Biochemist: The target is a protein adenylyltransferase: MKFGIDDLKLKSIVDVIKKYSVEKAVIFGSRARGDYKKTSDIDIAIYSKELNDKELNLLTNELYELDIIYKIDLLEYYRLSKNSLKEKIELEGIRIV

The starting design is a 65-residue minibinder: NPWKEVESISVEQIAKAVKMPLEEILKNGYKAVAYERDGRVSFIVRDKDGEIKAHARIDRSKLPQ

Predicted structure:
């Protein structure tokens, strides 16, 4: 079990992301730091200059279809305007794809 | 069956489904879209940077008016 996530559930997340053209994907936030609570969100950042809005929405829909009780918060790194959030993702991010 | 965008669902219906005031969506210029798959509807509200501000999924039969 990594990040407090069941190994099969984490594999399901990874497999969904791999269907799309991404450079990498990281878990960040409390699950990456190790200070998560039982009910903490799963914060995921993907790095892809190629995904358009439709593809990002389809990826989001597929992640939300997974049988995972925690909320998945998905961000695309290059679209972010807030430098502090980009820095947090770079500092904390642990690669899963 | 892939998710398909549903243009007939109004931004007002999306706002109700995600429990966000319609005024907030409009004044902030958020992008609100709906997708359907196998009788289920997924609603996604994003800001201009692509950050998700709201999401919901319901059976189409429960779509708010």
């Amino acid at each position: 079990m990594k990040f407090g996530i069941d190994d099969l559930k984490l594999k399901s997340i990874v497999d969904v992301i791999k269907k799309y053209s991404v450079e990498k994907a990281v878990i960040f936030g409390s699950r990456a730091r190790g200070d998560y609570k039982k009910t903490s969100d799963i914060d995921i950042a993907i790095y892809s200059k190629e995904l358009n809005d439709k593809e990002l929405n389809l990826l989001t829909n597929e992640l939300y279809e997974l049988d995972i009780i925690y909320k998945i918060d998905l961000l695309e790194y290059y679209r972010l305007s807030k430098n502090s959030l980009k820095e947090k993702i770079e500092l904390e991010g642990i690669r899963i794809v | 069956n892939p998710w398909k965008e549903v243009e007939s669902i109004s931004v007002e219906q999306i706002a109700k489904a995600v429990k966000m005031p319609l005024e907030e969506i409009l004044k902030n210029g958020y992008k609100a879209v709906a997708y359907e798959r196998d009788g289920r509807v997924s609603f996604i509200v994003r800001d201009k940077d692509g950050e998700i501000k709201a999401h919901a999924r319901i059976d189409r039969s429960k779509l708010p008016q």

Where do they meet?

Structural biologist: The binder's strands and loops lie against a target helix running through Asp53, Asn57, Thr60, Asn61, Tyr64 and Glu65, and reach a neighboring patch around Leu75 and Leu80. All structures and binding outcomes here are computed predictions, not measurements.

Biochemist: What happens with the binder substitutions Y35W and R46A?

Structural biologist: Tyr35 hydrogen-bonds to target Asn57 and touches Leu58, while Arg46 bonds to target Asn57 and Thr60 and touches Leu56. The mutant is less likely to bind, by the model, and cannot be placed reliably. Lost hydrogen bonds could explain that, but either substitution may be responsible.

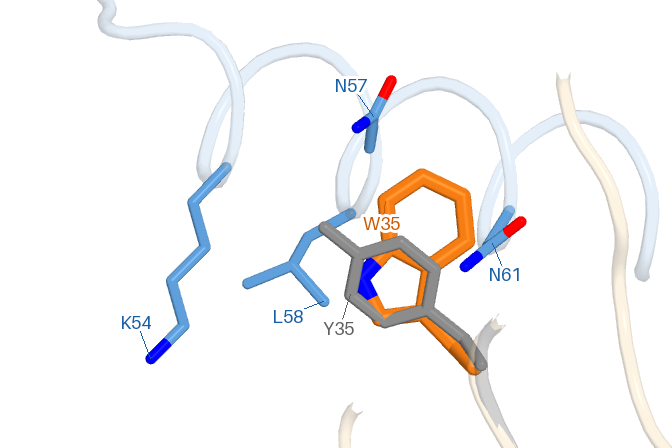
Y35W overlaid on the earlier pose, with the old side chain gray, the new one orange, and target Lys54, Asn57, Leu58 and Asn61 blue. These views use one predicted model apiece and draw its polar contacts as dashes; the text follows the consensus of the predictions, so the two can differ.

Biochemist: What about E51K with A54D?

Structural biologist: Glu51 rests against target Leu75 and Leu80; binder Ala54 has no consistent partner. The predicted chance of binding is about the same, so the starting sequence remains the working design. The mutant's placement is too uncertain to explain why.

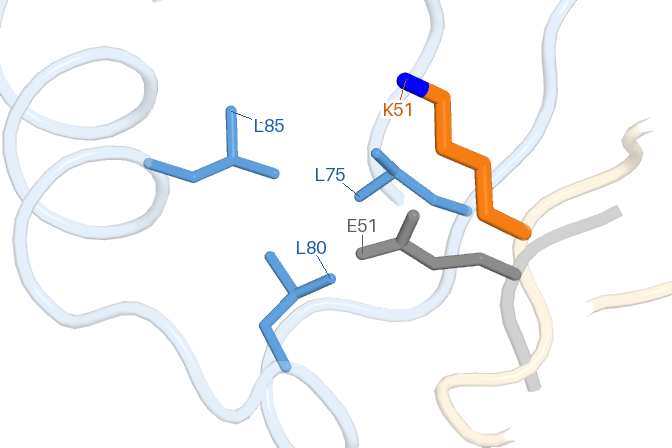
E51K beside target Leu75, Leu80 and Leu85.

Biochemist: And E51R alone?

Structural biologist: It replaces that same glutamate by the two leucines. The model finds this mutant far more likely to bind, and it becomes the working design. Arg51 keeps both contacts and reaches target Leu85. Its long side chain probably covers this hydrophobic patch better than a short acidic one.

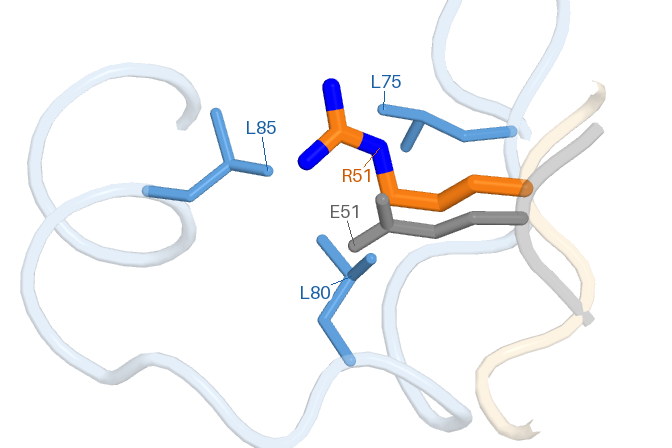
E51R with target Leu75, Leu80 and Leu85.

Biochemist: Suppose we add G50R and H55L.

Structural biologist: Gly50 only grazes target Leu56 and Arg79, and His55 lies against target Tyr64. Binding becomes more likely in the model, and both substitutions carry forward. Arg50 forms salt bridges with target Asp53 and Glu76, bonds to the Leu51 backbone, and contacts Leu56 and Arg79, despite the latter's like charge. Binder Leu55 retains the tyrosine contact. The arginine's new partners suggest an explanation, though its effect is not isolated.

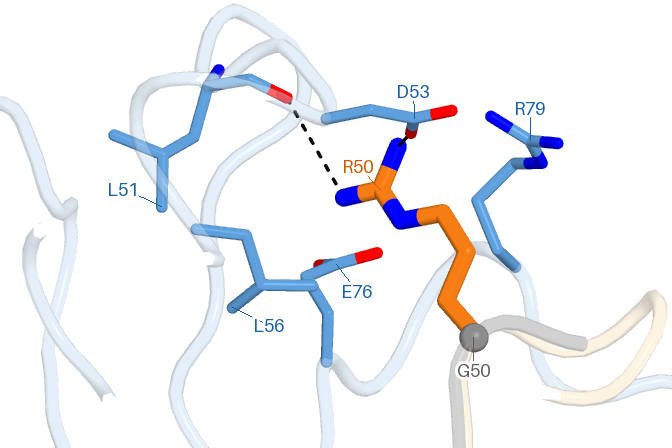
G50R among target Leu51, Asp53, Leu56, Glu76 and Arg79.

Biochemist: How do R37K and R46L fare?

Structural biologist: Arg37 pairs with target Glu65, and Arg46 bonds to target Asn57 and Thr60. By the model, this mutant is much less likely to bind. Lys37 keeps the salt bridge, but Leu46 hardly reaches the helix and has no polar tip. That loss probably outweighs new salt bridges elsewhere to target Lys54.

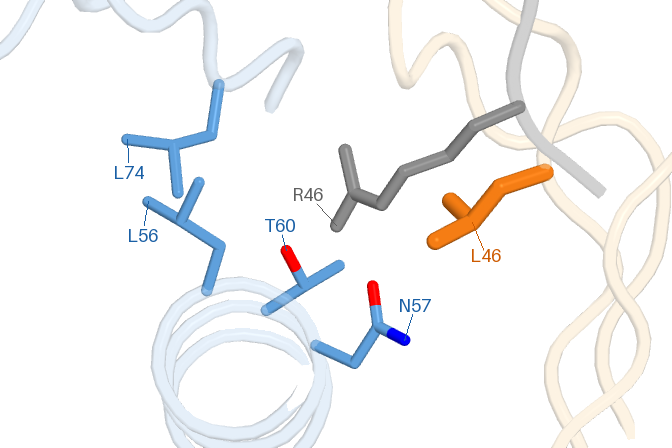
R46L near target Leu56, Asn57, Thr60 and Leu74.

Biochemist: What of Y35T, R50E and R57F together?

Structural biologist: Tyr35 bonds to target Asn57, Arg50 pairs with target Asp53 and Glu76, and binder Arg57 leans on target Tyr64. The predicted likelihood of binding drops sharply, with no dependable arrangement. Glu50 would face two acids, so repulsion is one plausible contributor.

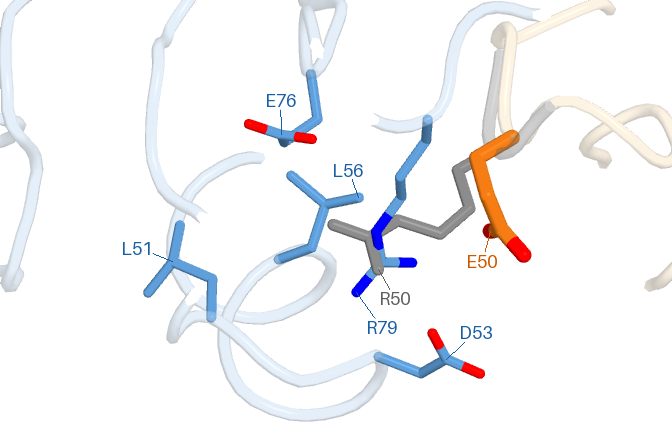
R50E beside target Asp53, Glu76 and Arg79.

Biochemist: And I44V, I52F and L55H?

Structural biologist: Ile44 sits against target Asn57 and Thr60, Ile52 skims target Thr60 and Leu74, and Leu55 meets target Tyr64. The mutant comes out far less likely to bind. Val44 and His55 keep their predecessors' partners, and Phe52 spreads across target Thr60, Tyr64, Lys71 and Asp73. Binder Asp49 and Arg50 lose some interactions, perhaps through loop distortion, but the contacts give no clear explanation.

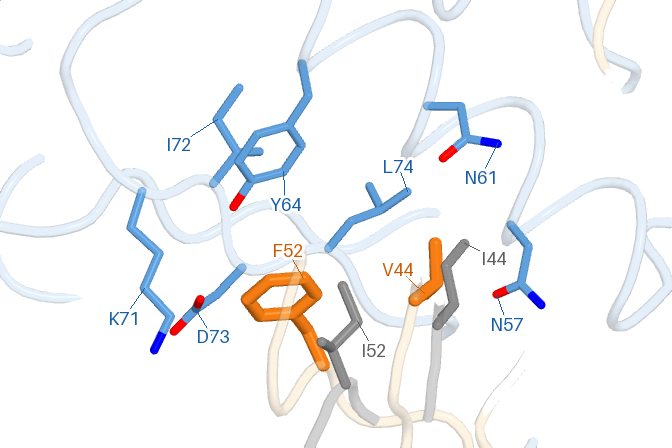
I52F and I44V with target Asn57, Tyr64, Lys71, Asp73 and Leu74.

Biochemist: What do S10T, A17V and S42R do?

Structural biologist: Binder Ser10 and Ala17 have no lasting target contact, while Ser42 hydrogen-bonds to target Asn61. This mutant is predicted to be more likely to bind, and all three enter the working design. Arg42 stretches along target Asn61, Tyr64 and Glu65, bonds to the Tyr64 backbone, and takes over binder Arg37's salt bridge to Glu65. That reach may account for the gain, although the other two, still without steady contacts, could act through the fold.

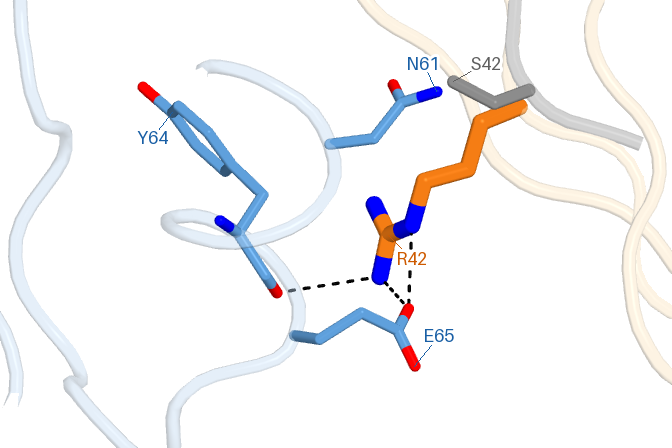
S42R alongside target Asn61, Tyr64 and Glu65.

Biochemist: How about I44V with R50G?

Structural biologist: Ile44 contacts target Asn57 and Thr60. Arg50 now pairs with target Asp53 and bonds to the backbones of target Leu51 and Asn52. The model makes binding far less likely and settles on no clear position. Glycine cannot supply those side-chain bonds, and the smaller valine may fit more loosely.

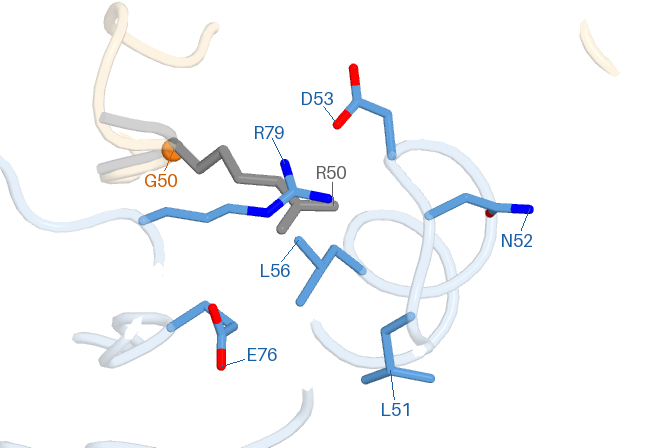
R50G near target Leu51, Asn52, Asp53 and Arg79.

Biochemist: Take R42Q, R46K and D49E.

Structural biologist: Arg42 pairs with target Glu65, Arg46 bonds to target Leu56, Asn57 and Thr60, and Asp49 touches target Leu80 and bonds to Ser81. Computed binding is much less likely, and the geometry is uncertain. Even conservative substitutions alter reach and bonding: lysine, for instance, keeps arginine's charge but may be unable to bridge the same partners.

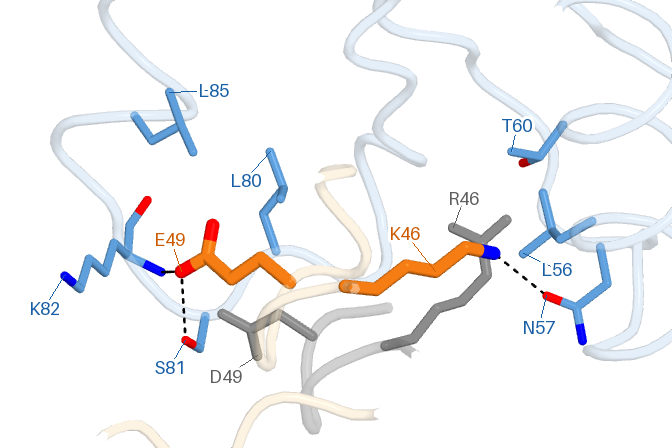
D49E and R46K with target Leu56, Asn57, Thr60, Leu80 and Ser81.

Biochemist: And R42H, R51H and I52V?

Structural biologist: Arg42 pairs with target Glu65, Arg51 covers the leucine patch and now pairs with target Asp73, and binder Ile52 makes only glancing contacts. The model rates this mutant far less likely to bind. His42 stays against the helix and bonds to target Asn61, His51 falls short of target Leu85, and Val52 brushes target Thr60. Both salt bridges disappear, plausibly because histidine is shorter and mostly uncharged.

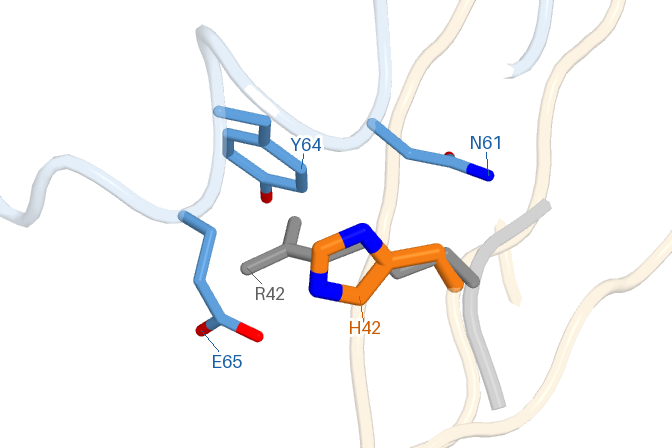
R42H beside target Asn61, Tyr64 and Glu65.

Biochemist: What follows from I44S, D49F and R50G?

Structural biologist: Ile44 lies on the target helix, Asp49 bonds to target Ser81, and Arg50 pairs with target Asp53. Binding is far less likely by prediction, with no trustworthy placement. The substitutions remove both nonpolar bulk and polar groups, so several losses may combine.

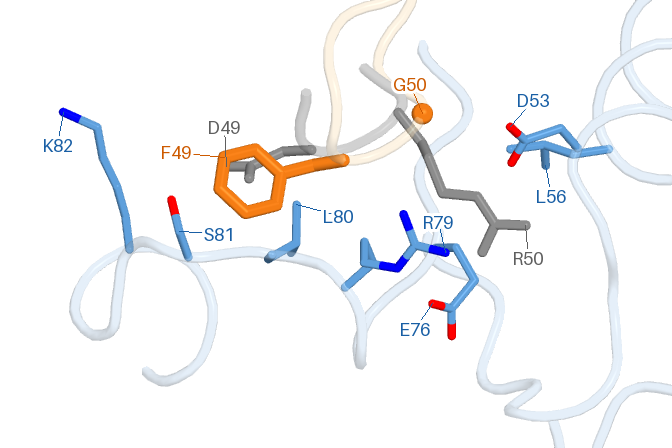
R50G and D49F overlaid on the earlier pose, near target Asp53, Arg79, Leu80 and Ser81.

Biochemist: What if R42S and R50G restore two starting residues?

Structural biologist: The arginines hold opposite ends of the target helix, at Glu65 and Asp53. The mutant is less likely to bind, according to the model. Ser42 bonds to target Asn61 again, and Gly50 just brushes target Leu56. Binder Arg37 recovers its salt bridge to target Glu65, which may cushion the loss.

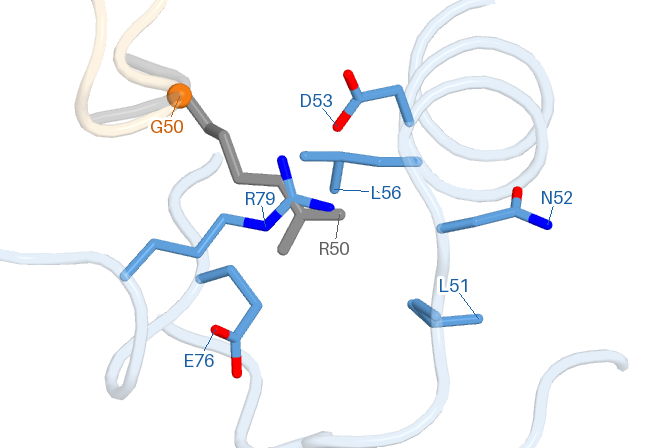
R50G with target Leu51, Asn52, Asp53 and Leu56.

Biochemist: And R42I with R50G?

Structural biologist: These replace the same two salt-bridging arginines. Here the modeled chance of binding falls steeply. The binder shifts, Ile42 contacts only target Asn61, and Gly50 grazes target Leu74. Comparison with the serine mutant suggests that a branched, nonpolar side chain suits position 42 poorly, perhaps because it cannot hydrogen-bond.

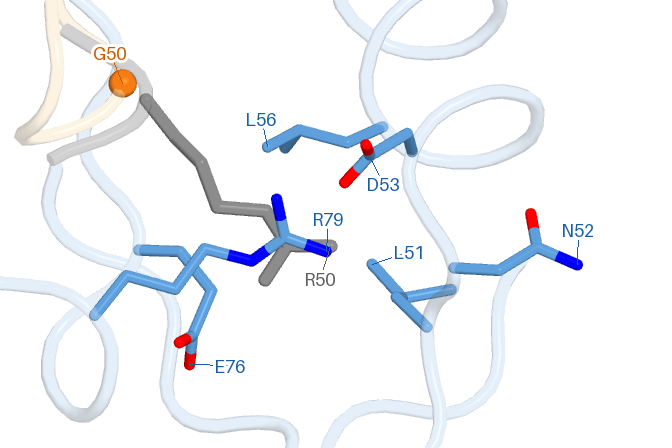
R50G amid target Asp53, Leu56, Glu76 and Arg79.

Biochemist: How does the model treat W3L, R46M and R51I?

Structural biologist: Trp3 covers target Leu58, Asn61 and Glu65, Arg46 bonds to the helix, and Arg51 spans target Asp73 and the leucine patch. It judges the mutant much less likely to bind and leaves its position unresolved. Nonpolar replacements presumably cannot reproduce the arginines' bonds, and leucine offers less surface than tryptophan.

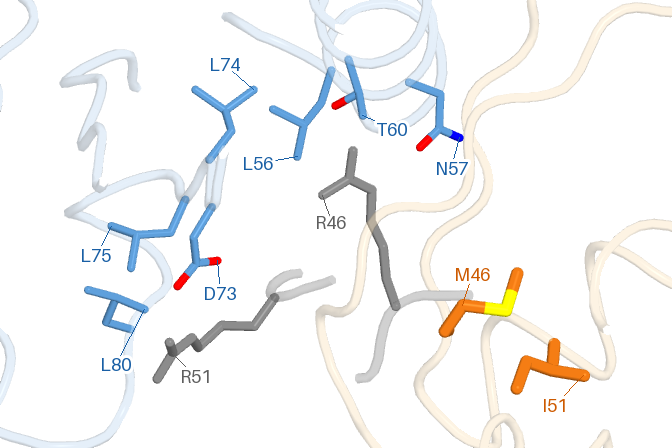
R46M and R51I overlaid on the earlier pose, with target Asn57, Thr60, Asp73, Leu75 and Leu80.

Biochemist: Consider R42S, R50G and L55F.

Structural biologist: The arginines pair with target Glu65 and Asp53, and Leu55 touches target Tyr64. This combination is far less likely to bind in the prediction. Ser42 bonds to target Asn61, Gly50 makes little contact, and Phe55 meets target Thr60 as well as Tyr64. Since R42S and R50G alone cost less, phenylalanine appears unfavorable in this setting, though its contacts do not reveal why.

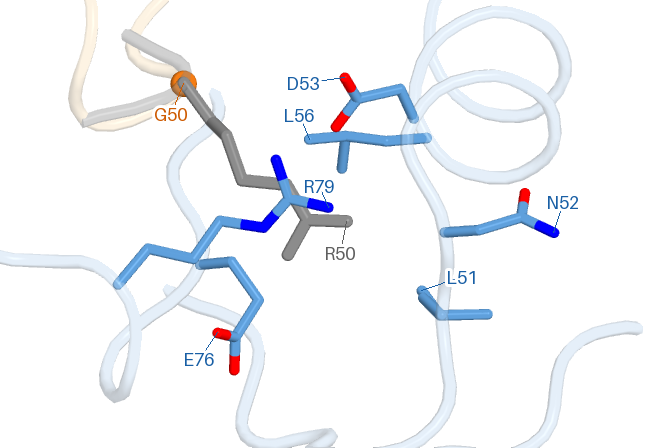
R50G facing target Asn52, Asp53, Leu56 and Arg79.

Biochemist: What does I44K do by itself?

Structural biologist: Ile44 nestles against target Asn57 and Thr60. With lysine there, the model considers binding far less likely and finds no reliable fit. A long, charged side chain is probably hard to accommodate where the strand presses against the helix.

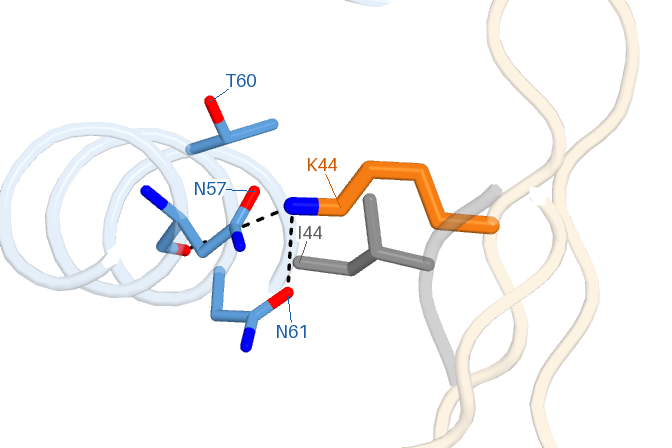
I44K opposite target Asn57, Thr60 and Asn61.

Biochemist: And K31Y?

Structural biologist: Lys31 forms a salt bridge with target Asp53. The predicted likelihood of binding is essentially unchanged, and the working design keeps lysine. Tyr31 rests on that aspartate and hydrogen-bonds to target Asn57, perhaps making up for the lost charge pair.

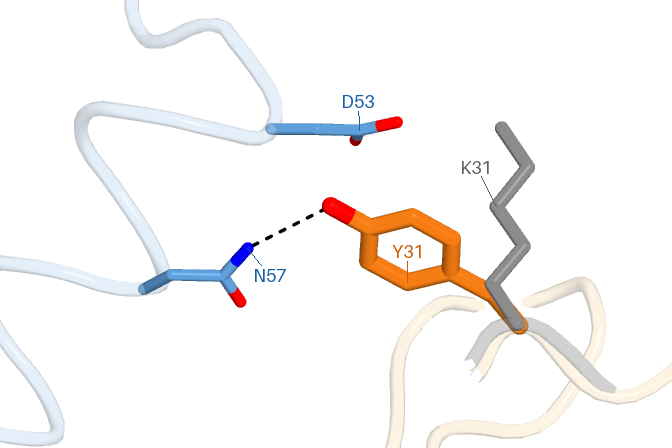
K31Y next to target Asp53 and Asn57.

Biochemist: What about Y35D with R51Q?

Structural biologist: Tyr35 engages target Asn57 and Leu58, and Arg51 engages target Asp73 and the leucine patch. By the model, the mutant is much less likely to bind, and its orientation is unclear. Losing the aromatic ring, the positive charge or both could be the cause.

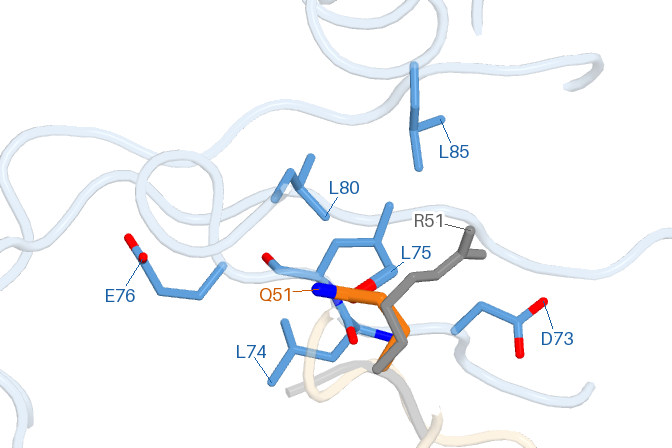
R51Q near target Asp73, Leu75, Leu80 and Leu85.

Biochemist: Which design comes out best overall?

Structural biologist: The working design carrying S10T, A17V, S42R, G50R, E51R and H55L. It is predicted to be far more likely to bind than the start, with a confidently modeled interface. Its sequence is: NPWKEVESITVEQIAKVVKMPLEEILKNGYKAVAYERDGRVRFIVRDKDRRIKALARIDRSKLPQ

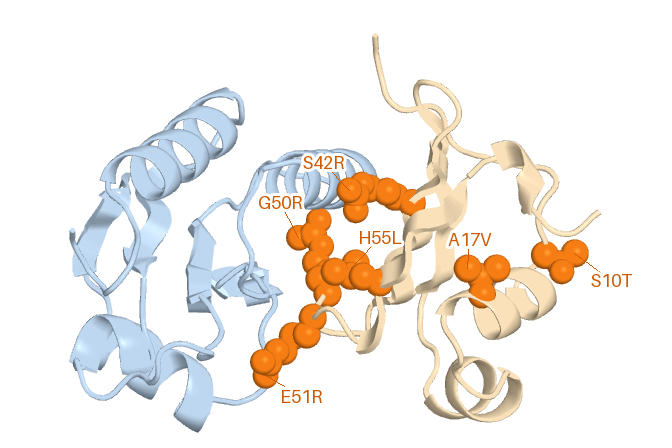
The final complex, with the target pale blue, the binder pale orange, and side chains that differ from the start as orange spheres.

Biochemist: So what does this target want from a binder?

Structural biologist: The predictions favor arginines that lie along the surface and end at a polar partner. The clearest case is binder position 51, over target Leu75, Leu80 and Leu85 and beside Asp73. Combined substitutions also support Arg50 at target Asp53, Arg42 at target Glu65, and Arg46 bonding to target Asn57 and Thr60.

Between them, the model favors a nonpolar isoleucine at position 44. The best design also keeps aromatic Trp3 and Tyr35 against the helix, Leu55 against target Tyr64, and Asp49 bonded to target Ser81, though their individual contributions are less certain. Binder position 31 accepts lysine or tyrosine.

The predictions argue against lysine at 44 and, more tentatively, against an acid at 50, shorter or nonpolar replacements for those four arginines, and phenylalanine at 52 or 55, where extra contact comes with no predicted gain in binding.